Researcher: The target is an Olee1-like protein from Malpighiales, possibly just one domain of it, and the binder is a nanobody.

Target sequence: MAKSYLIALCFYSILSYAYADSWMVEGKVYCDSCRVEFETKLTQSLPGATVRLECRERDNGTVTYTVEGISDSKGSYHMEVPGEHEDEICEVKTVKSSREDCGEPFKGNVRARILLTKNVGVLGRRRFANPLGFMTKKPHTECNKVLEDMGFLPSEVEL

Starting nanobody: QVQLQESGGGLVQAGGSLRLSCAASGTIVKDYVMGWYRQAPGKQREWVAGINTNGRTVYADFVKGRFTISRDNAKNTVFLQMNSLKPEDTAVYYCNREDDSYYDDDDPWGKGTQVTVSS

Backbone model:
């Protein structure tokens, strides 16, 4: 009786402490079948992809916090981040794809900045990062048509 | 040097259960995203399940509700509990530590553990 009560109190205190100061960092990972580093109707959600949140000091770039997550069946990840990070630069980056055929990292859009602060007009502690992705080795055969339908000039989509 | 050793495979009838183990040395499994993959003959290796560093689990749609990934940090071991097995689950199963390698033609996959589900 007494042991069970003490264990429950300790468990309750740990849970309360953890949730009181945690952020939830969320985002999506996709497979970019057109190699354009943005979503098109030909992109696919990328389940099982690994991402990393890194927080760094603003003035010297020293890493202060890291956590890794993995995307779910919808390509979404959810990383719980304890503590306060408002004086840091926090970014989510892709680490590893779950698909060999869609594992080439982006060259430009490899990181998504995320602000872990209450001072940005967003209520609560959920924060959404911009989508990140990996590329296929070759563009899907329909990519030129899809990109033209989105308003890109032929010279913008392929030689 | 990181070493991952898969075990617990075998032959089982459809509807049965197996529990796979991935014992690790030279790494600490709680510090990394850990995953299970499978490869059937003539098919690409495919992701099955993952567990992130804070213990959140995710599953491919084809195993959701039947498989459970877990981690025992004291034993430095990752598990895959497989229930309601189907013949299409027949494959070699691999665990992997997800690191910074994006393309890995020389990925040091282990031998894996064979799971065979008879009808």
């Amino acid at each position: 009786m007494a042991k069970s009560y003490l264990i429950a109190l300790c468990f309750y205190s740990i849970l309360s402490y953890a949730y009181a100061d945690s952020w939830m960092v969320e985002g999506k990972v996709y497979c970019d079948s057109c190699r354009v580093e943005f979503e098109t109707k030909l992109t696919q959600s990328l389940p099982g992809a690994t991402v990393r949140l890194e927080c760094r000091e603003r003035d010297n770039g020293t890493v202060t916090y890291t956590v890794e997550g993995i995307s779910d069946s919808k390509g979404s990840y959810h990383m719980e981040v304890p503590g306060e990070h408002e004086d840091e630069i926090c970014e989510v980056k892709t680490v590893k794809s779950s698909r060999e055929d869609c594992g080439e990292p982006f060259k430009g859009n490899v990181r998504a900045r995320i602000l872990l602060t209450k001072n940005v007009g967003v209520l609560g502690r959920r924060r959404f990062a911009n989508p990140l992705g990996f590329m296929t080795k070759k563009p899907h055969t329909e990519c030129n048509k899809v990109l033209e339908d989105m308003g890109f000039l032929p010279s913008e989509v392929e030689l | 040097q990181v070493q991952l050793q898969e075990s617990g495979g075998g032959l089982v009838q459809a509807g049965g259960s197996l529990r796979l183990s991935c014992a690790a040395s030279g790494t600490i499994v709680k510090d990394y995203v850990m995953g299970w993959y499978r490869q059937a003959p003539g098919k690409q290796r495919e992701w099955v399940a993952g567990i992130n560093t804070n213990g959140r689990t995710v599953y491919a749609d084809f195993v959701k509700g039947r498989f459970t990934i877990s981690r025992d940090n004291a034993k430095n071991t990752v598990f895959l509990q497989m229930n309601s097995l189907k013949p299409e689950d027949t494959a070699v199963y691999y665990c992997n530590r997800e690191d910074d390698s994006y393309y890995d033609d020389d990925d040091p996959w282990g031998k894996g553990t064979q799971v065979t589900v008879s009808s």

Where does the nanobody sit?

Modeller: On a patch of strands and neighbouring loops. The binder's V33, W47 and V58 gather around target I70, while its acidic CDR3 forms salt bridges to target K96 and R52. Numbering runs sequentially along each chain, not by an antibody scheme. All the structures and binding changes here are computed predictions rather than observations.

Researcher: The first trial is R to T at position 56, in the binder's CDR2. What happens?

Modeller: It scores far above the start and becomes the best design so far. R56 lies against target H78 and hydrogen bonds to its backbone, whereas threonine makes no stable contact. Binder V33 and V58 also lose touch with target G69 and S71, respectively. Lost contacts don't explain a gain, though the long, flexible arginine may be costly to hold in place.

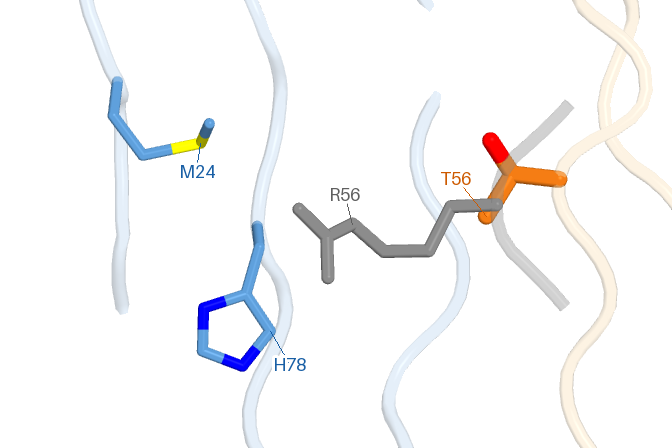
R to T at position 56 near target M24 and H78, with the old side chain gray, the new one orange and target residues blue. Here and below, any dashes link polar atoms that lie close in one sampled model; the text counts only contacts that most of the models share.

Researcher: What about G to T at position 50 in CDR2, with Y to I at 103 in CDR3?

Modeller: Predicted affinity is much lower, so both are dropped. Binder G50 grazes target I70 and binder Y103 rests on target E104, but the variant cannot be placed reliably. Threonine may crowd a tight spot, or the aromatic ring may be missed.

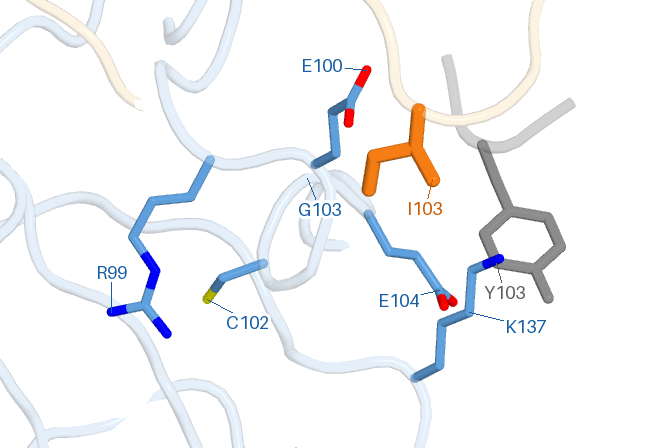
Y to I at position 103, overlaid on the earlier pose, near target R99, E100, G103 and E104.

Researcher: And V to T at position 58 in CDR2, with E to D at 98 in CDR3?

Modeller: That pair is far inferior by the score, and its position on the target is uncertain. Binder V58 sits against target I70 and D72, while binder E98 touches target T50 and forms a salt bridge with K96. Threonine adds polarity to a greasy contact and aspartate shortens the acid's reach, so either could be responsible.

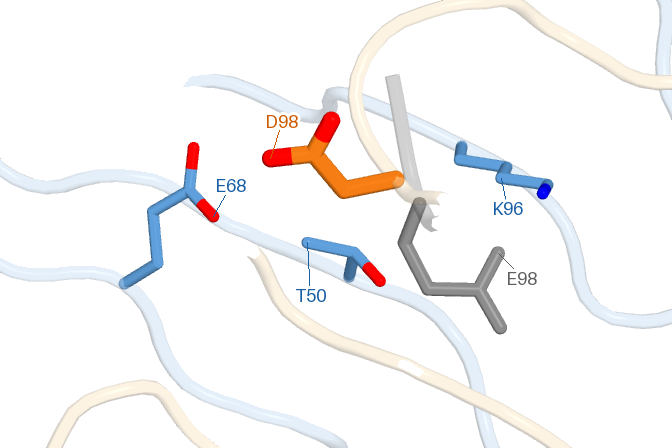
E to D at position 98, with target T50, E68 and K96.

Researcher: Within CDR3, how do D to Q at position 100 and S to F at 101 fare?

Modeller: They score far below the best design so far, with no dependable binding mode. Glutamine lacks the charge that pairs binder D100 with target R52. Phenylalanine adds bulk where binder S101 only skims target V95 and K96. Their effects can't be separated.

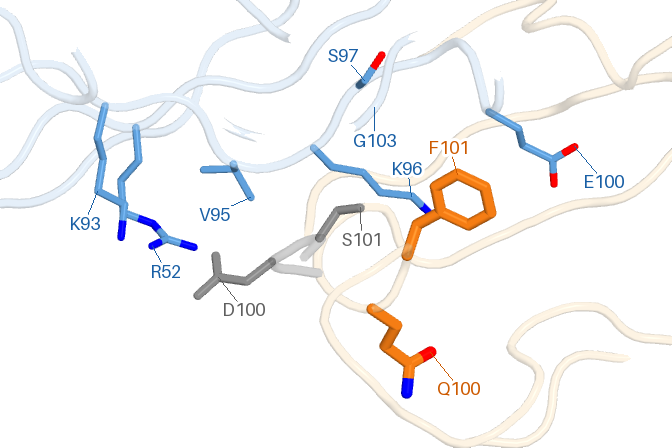
D to Q at position 100 and S to F at 101, overlaid on the earlier pose, near target R52, V95 and K96.

Researcher: Suppose S to F at position 101 comes with D to E at 107, also in CDR3.

Modeller: Predicted affinity is again much lower, and the arrangement is unresolved. Binder D107 forms a salt bridge with target K96, and glutamate keeps that charge on a longer arm. The phenylalanine is a suspect in both trials, but it never appears alone.

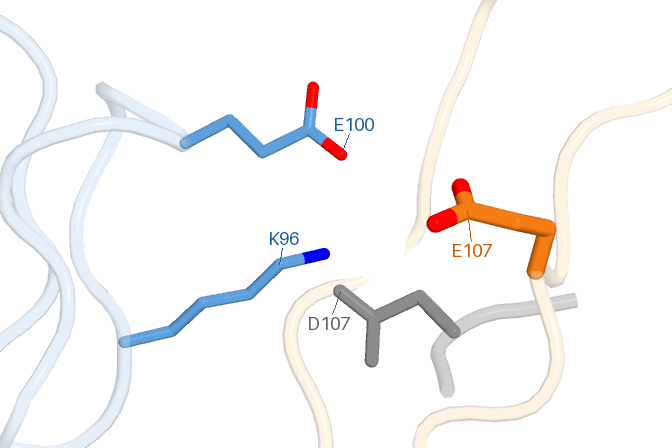
D to E at position 107, with target K96 and E100.

Researcher: What if D to E at position 107 is paired with R to L at 97, near the base of CDR3?

Modeller: The variant scores far below the best design so far. Binder E107 keeps the salt bridge to target K96, and binder L97 brushes that lysine just as arginine does. These contacts leave the drop unexplained, although preserving a salt bridge evidently isn't enough.

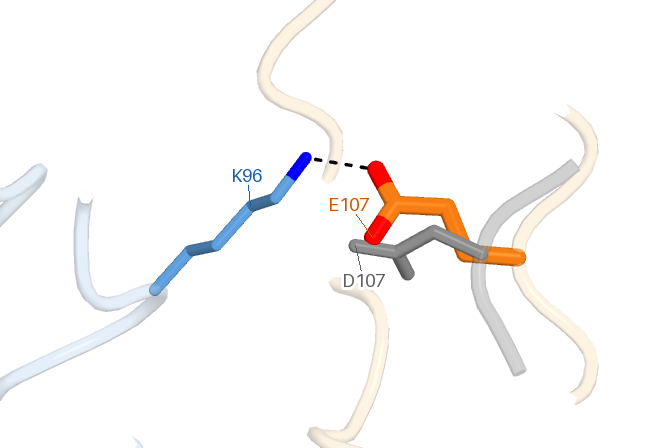
D to E at position 107, beside target K96.

Researcher: How about Y to F at both 102 and 103 in CDR3?

Modeller: This is inferior by the score, so the tyrosines stay. Binder residue 102 moves from a faint contact with target P105 to lying against K96. Binder residue 103 gives up packing on target E104 and only grazes G103. Removing the hydroxyls seems to resettle the rings less favorably.

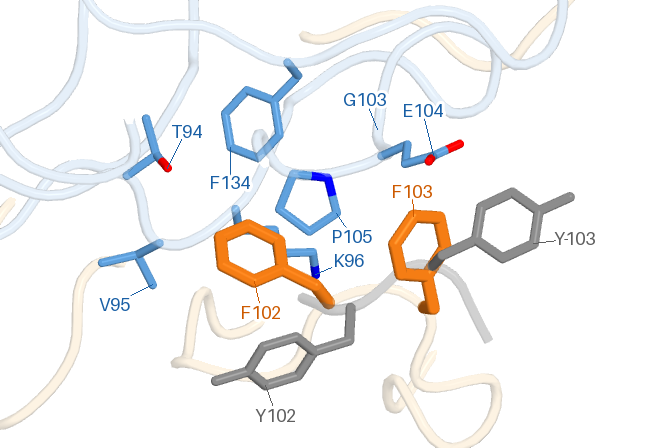
Y to F at positions 102 and 103, with target K96, G103, E104 and P105.

Researcher: What does D to Y at position 100 do alone?

Modeller: It leaves predicted affinity much lower and is not kept. A neutral ring replaces the binder's acidic partner for target R52, and no trustworthy placement emerges. In this design, CDR3 may rely on that salt bridge or lack room for the ring.

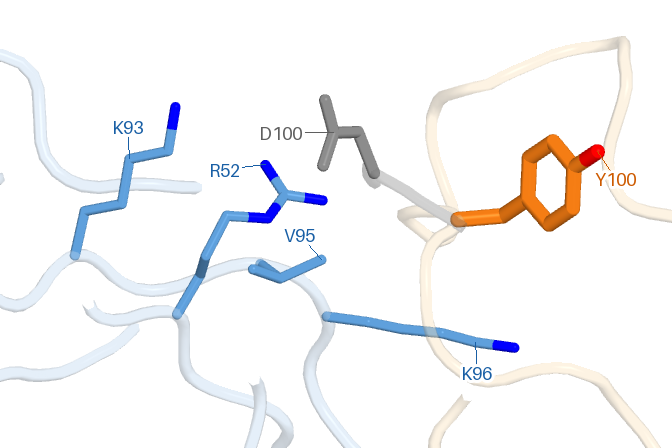
D to Y at position 100, with target R52, K93, V95 and K96.

Researcher: And G to P at position 50, with D to N at 100?

Modeller: Together they score far below the best design so far, leaving the binding geometry in doubt. Asparagine keeps the size of binder D100 but loses the charge facing target R52. Proline constrains the binder's backbone beside target I70 and removes a hydrogen bond donor. Either could be disruptive.

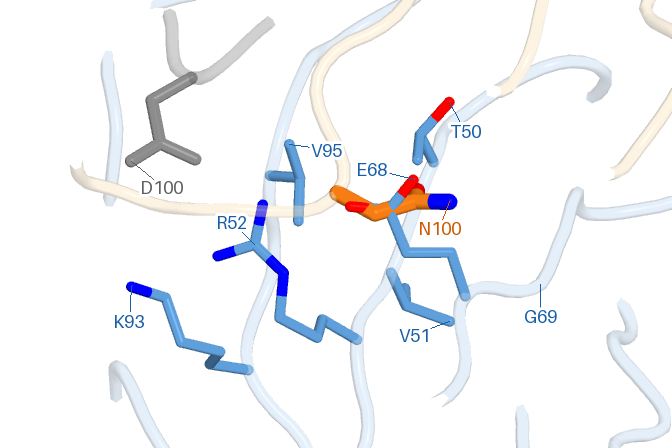
D to N at position 100, overlaid on the earlier pose, near target R52, K93 and V95.

Researcher: What comes of Y to S at position 102 with Y to W at 103?

Modeller: This variant is superior by the score and becomes the best design so far. Binder S102 only skims target G103 and P105, much as the tyrosine skims P105. Binder W103, however, leaves target E104 to lie along K96, S98, R99 and E100, and hydrogen bonds to the backbone of S97. Tryptophan's broad ring and NH donor suit such a loop, and a smaller neighbour may make room, though neither change is tested alone.

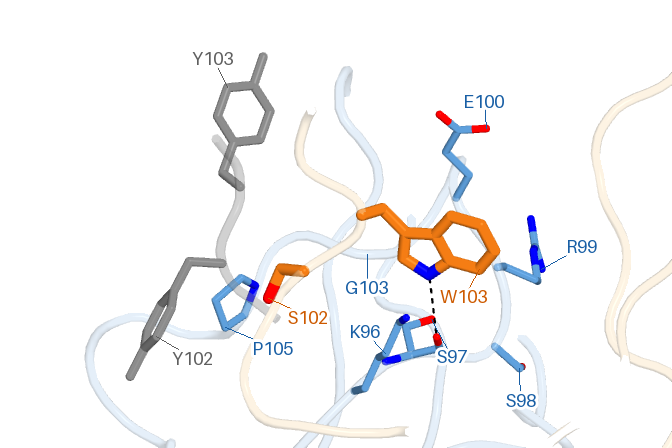
Y to S at position 102 and Y to W at 103, with the old binder overlaid on the new pose, near target K96 through E100.

Researcher: From there, what about N to D at position 96 and D to M at 99, both in CDR3?

Modeller: Predicted affinity is lower, so neither is carried forward. Binder residue 96 goes from grazing target K96 to forming a salt bridge with it, while binder residue 99 stays in slight contact with target V95 and K96. The contacts don't account for the decline. Perhaps another acid adds little at a lysine that already has partners.

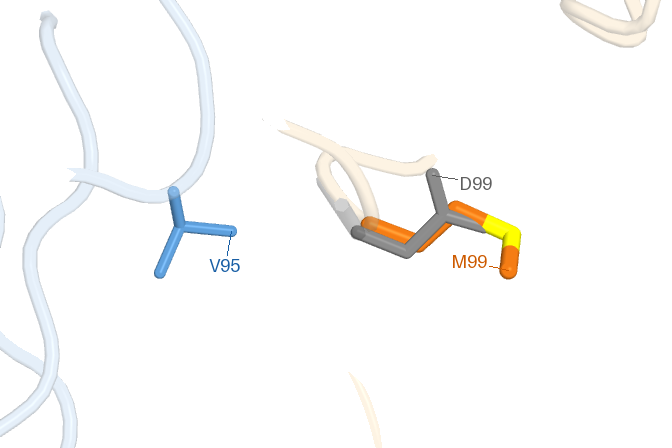
D to M at position 99, near target V95.

Researcher: And V to N at position 33 in CDR1, with D to Y at 107?

Modeller: The pair is far inferior by the score and has no reliable placement. Asparagine puts a polar amide where binder V33 nestles against target T50, E68 and I70. Tyrosine removes the charge with which binder D107 meets target K96. Both losses plausibly matter.

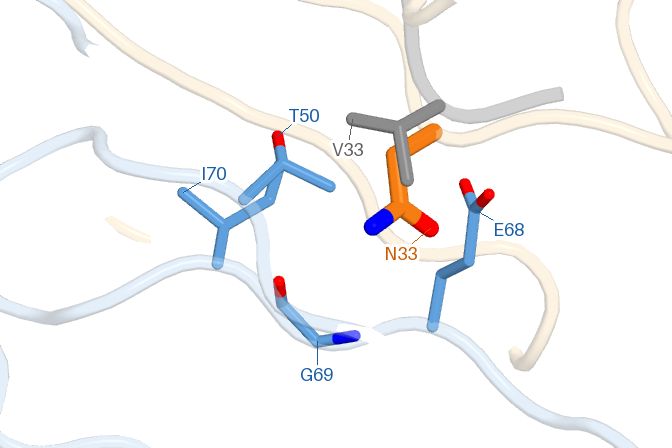
V to N at position 33, with target T50, E68, G69 and I70.

Researcher: What about I to L at position 28, in CDR1?

Modeller: It scores about level with the best design so far, which keeps its isoleucine. Neither side chain makes lasting contact with the target, so swapping these similar hydrophobic residues would be expected to matter little.

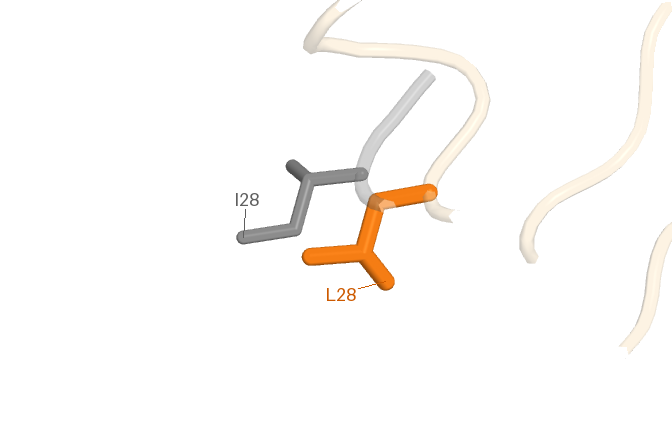
I to L at position 28, with no target residue close enough to be drawn.

Researcher: How do N to Y at position 96 and D to I at 100 compare?

Modeller: They score far below the best design so far. Binder residue 96 trades a light touch on target K96 for one on G48. Binder D100, which now merely brushes target V95, becomes an isoleucine with no stable contact. Elsewhere, binder N52 loses its hydrogen bond to the backbone of target E68, and binder E98 leaves target K96 and ends up near E68. That exchange of attraction for repulsion probably contributes.

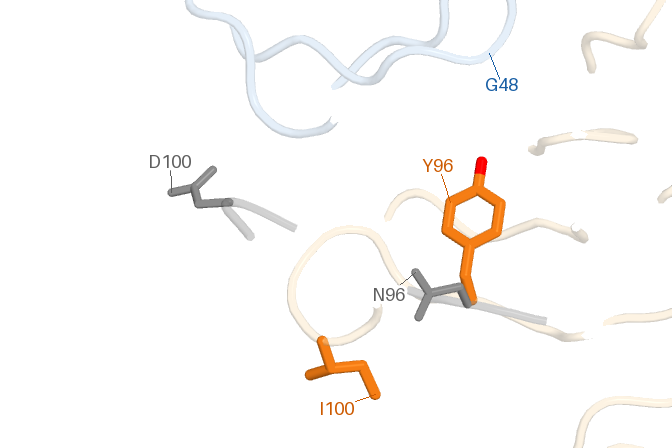
N to Y at position 96 and D to I at 100, with the old binder overlaid on the new pose, near target G48.

Researcher: And N to T at position 52 in CDR2, with D to Y at 100?

Modeller: Predicted affinity is higher, making this the best design so far. Binder N52 touches target E68 and bonds to its backbone. Threonine instead fits against target G69 and I70, while binder T53 gains a hydrogen bond to E68. Binder Y100 only grazes target V95 and K96. The closer CDR2 fit may explain the gain, but it isn't isolated. Tyrosine may be tolerable this time because the aspartate it replaces no longer pairs with target R52.

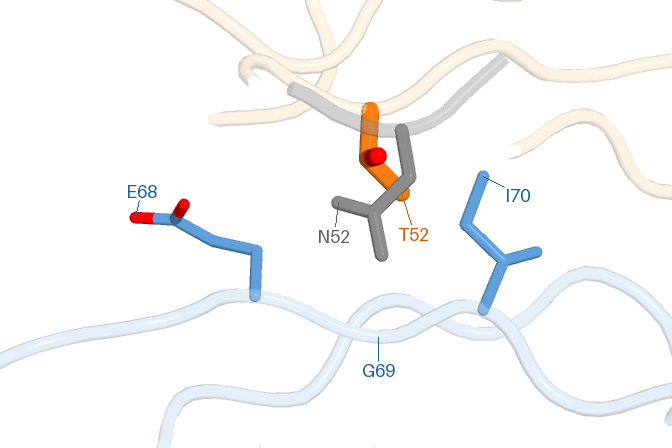
N to T at position 52, with target E68, G69 and I70.

Researcher: What does E to W at position 98 do?

Modeller: It scores far below the best design so far and is discarded. Binder E98 forms a salt bridge with target K96, whereas tryptophan is bulky and uncharged, and the variant cannot be positioned with confidence. Lost charge, crowding or both could be the cause.

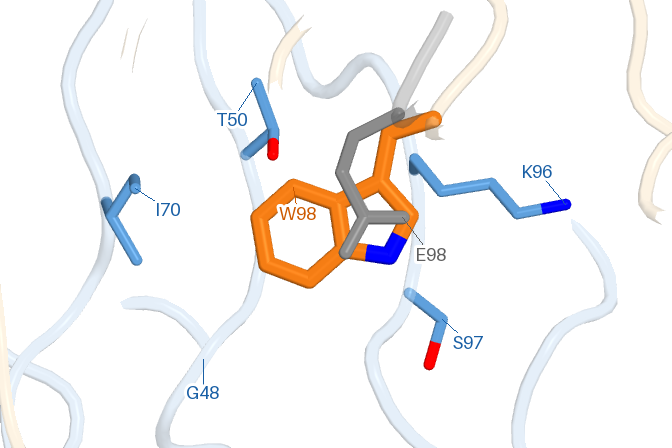
E to W at position 98, with target T50, I70 and K96.

Researcher: Which design is best overall?

Modeller: The one carrying R to T at position 56, Y to S at 102, Y to W at 103, N to T at 52 and D to Y at 100. Its predicted affinity is much higher than the start's, and its interface is modelled with confidence.

Final nanobody: QVQLQESGGGLVQAGGSLRLSCAASGTIVKDYVMGWYRQAPGKQREWVAGITTNGTTVYADFVKGRFTISRDNAKNTVFLQMNSLKPEDTAVYYCNREDYSSWDDDDPWGKGTQVTVSS

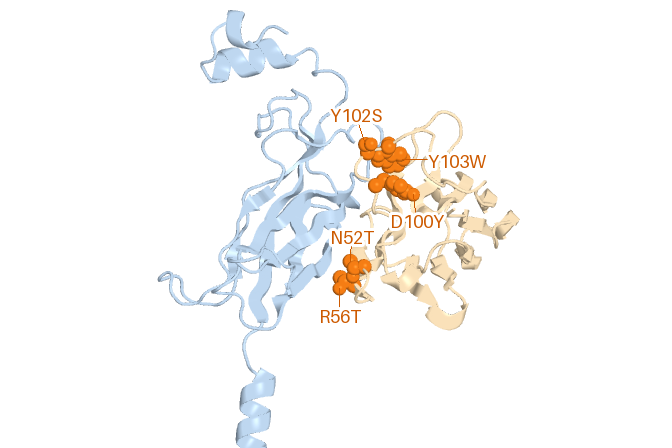
The whole final complex, with the target pale blue, the binder pale orange and side chains that differ from the start as orange spheres.

Researcher: So what does this target want from a binder?

Modeller: The predictions favor compact side chains around target I70, supplied by binder V33, T52 and V58, with binder T53 hydrogen bonding to target E68. They favor glutamate at binder 98 facing target K96, and tryptophan at binder 103, alongside serine at 102, covering the target's K96 to E100 stretch. At binder 56, threonine is preferred to arginine.

The binder's framework contributes too: W47 meets target P47, G48 and S98, Y37 meets S98, Q44 meets D101, and D61 hydrogen bonds to S73.

The predictions argue against replacing binder E98. They also discourage replacing G50 or D107, making 33 or 58 polar, and putting phenylalanine at 101, although that evidence comes only from paired changes. Binder position 100 depends on context, so avoid removing its acid while it pairs with target R52.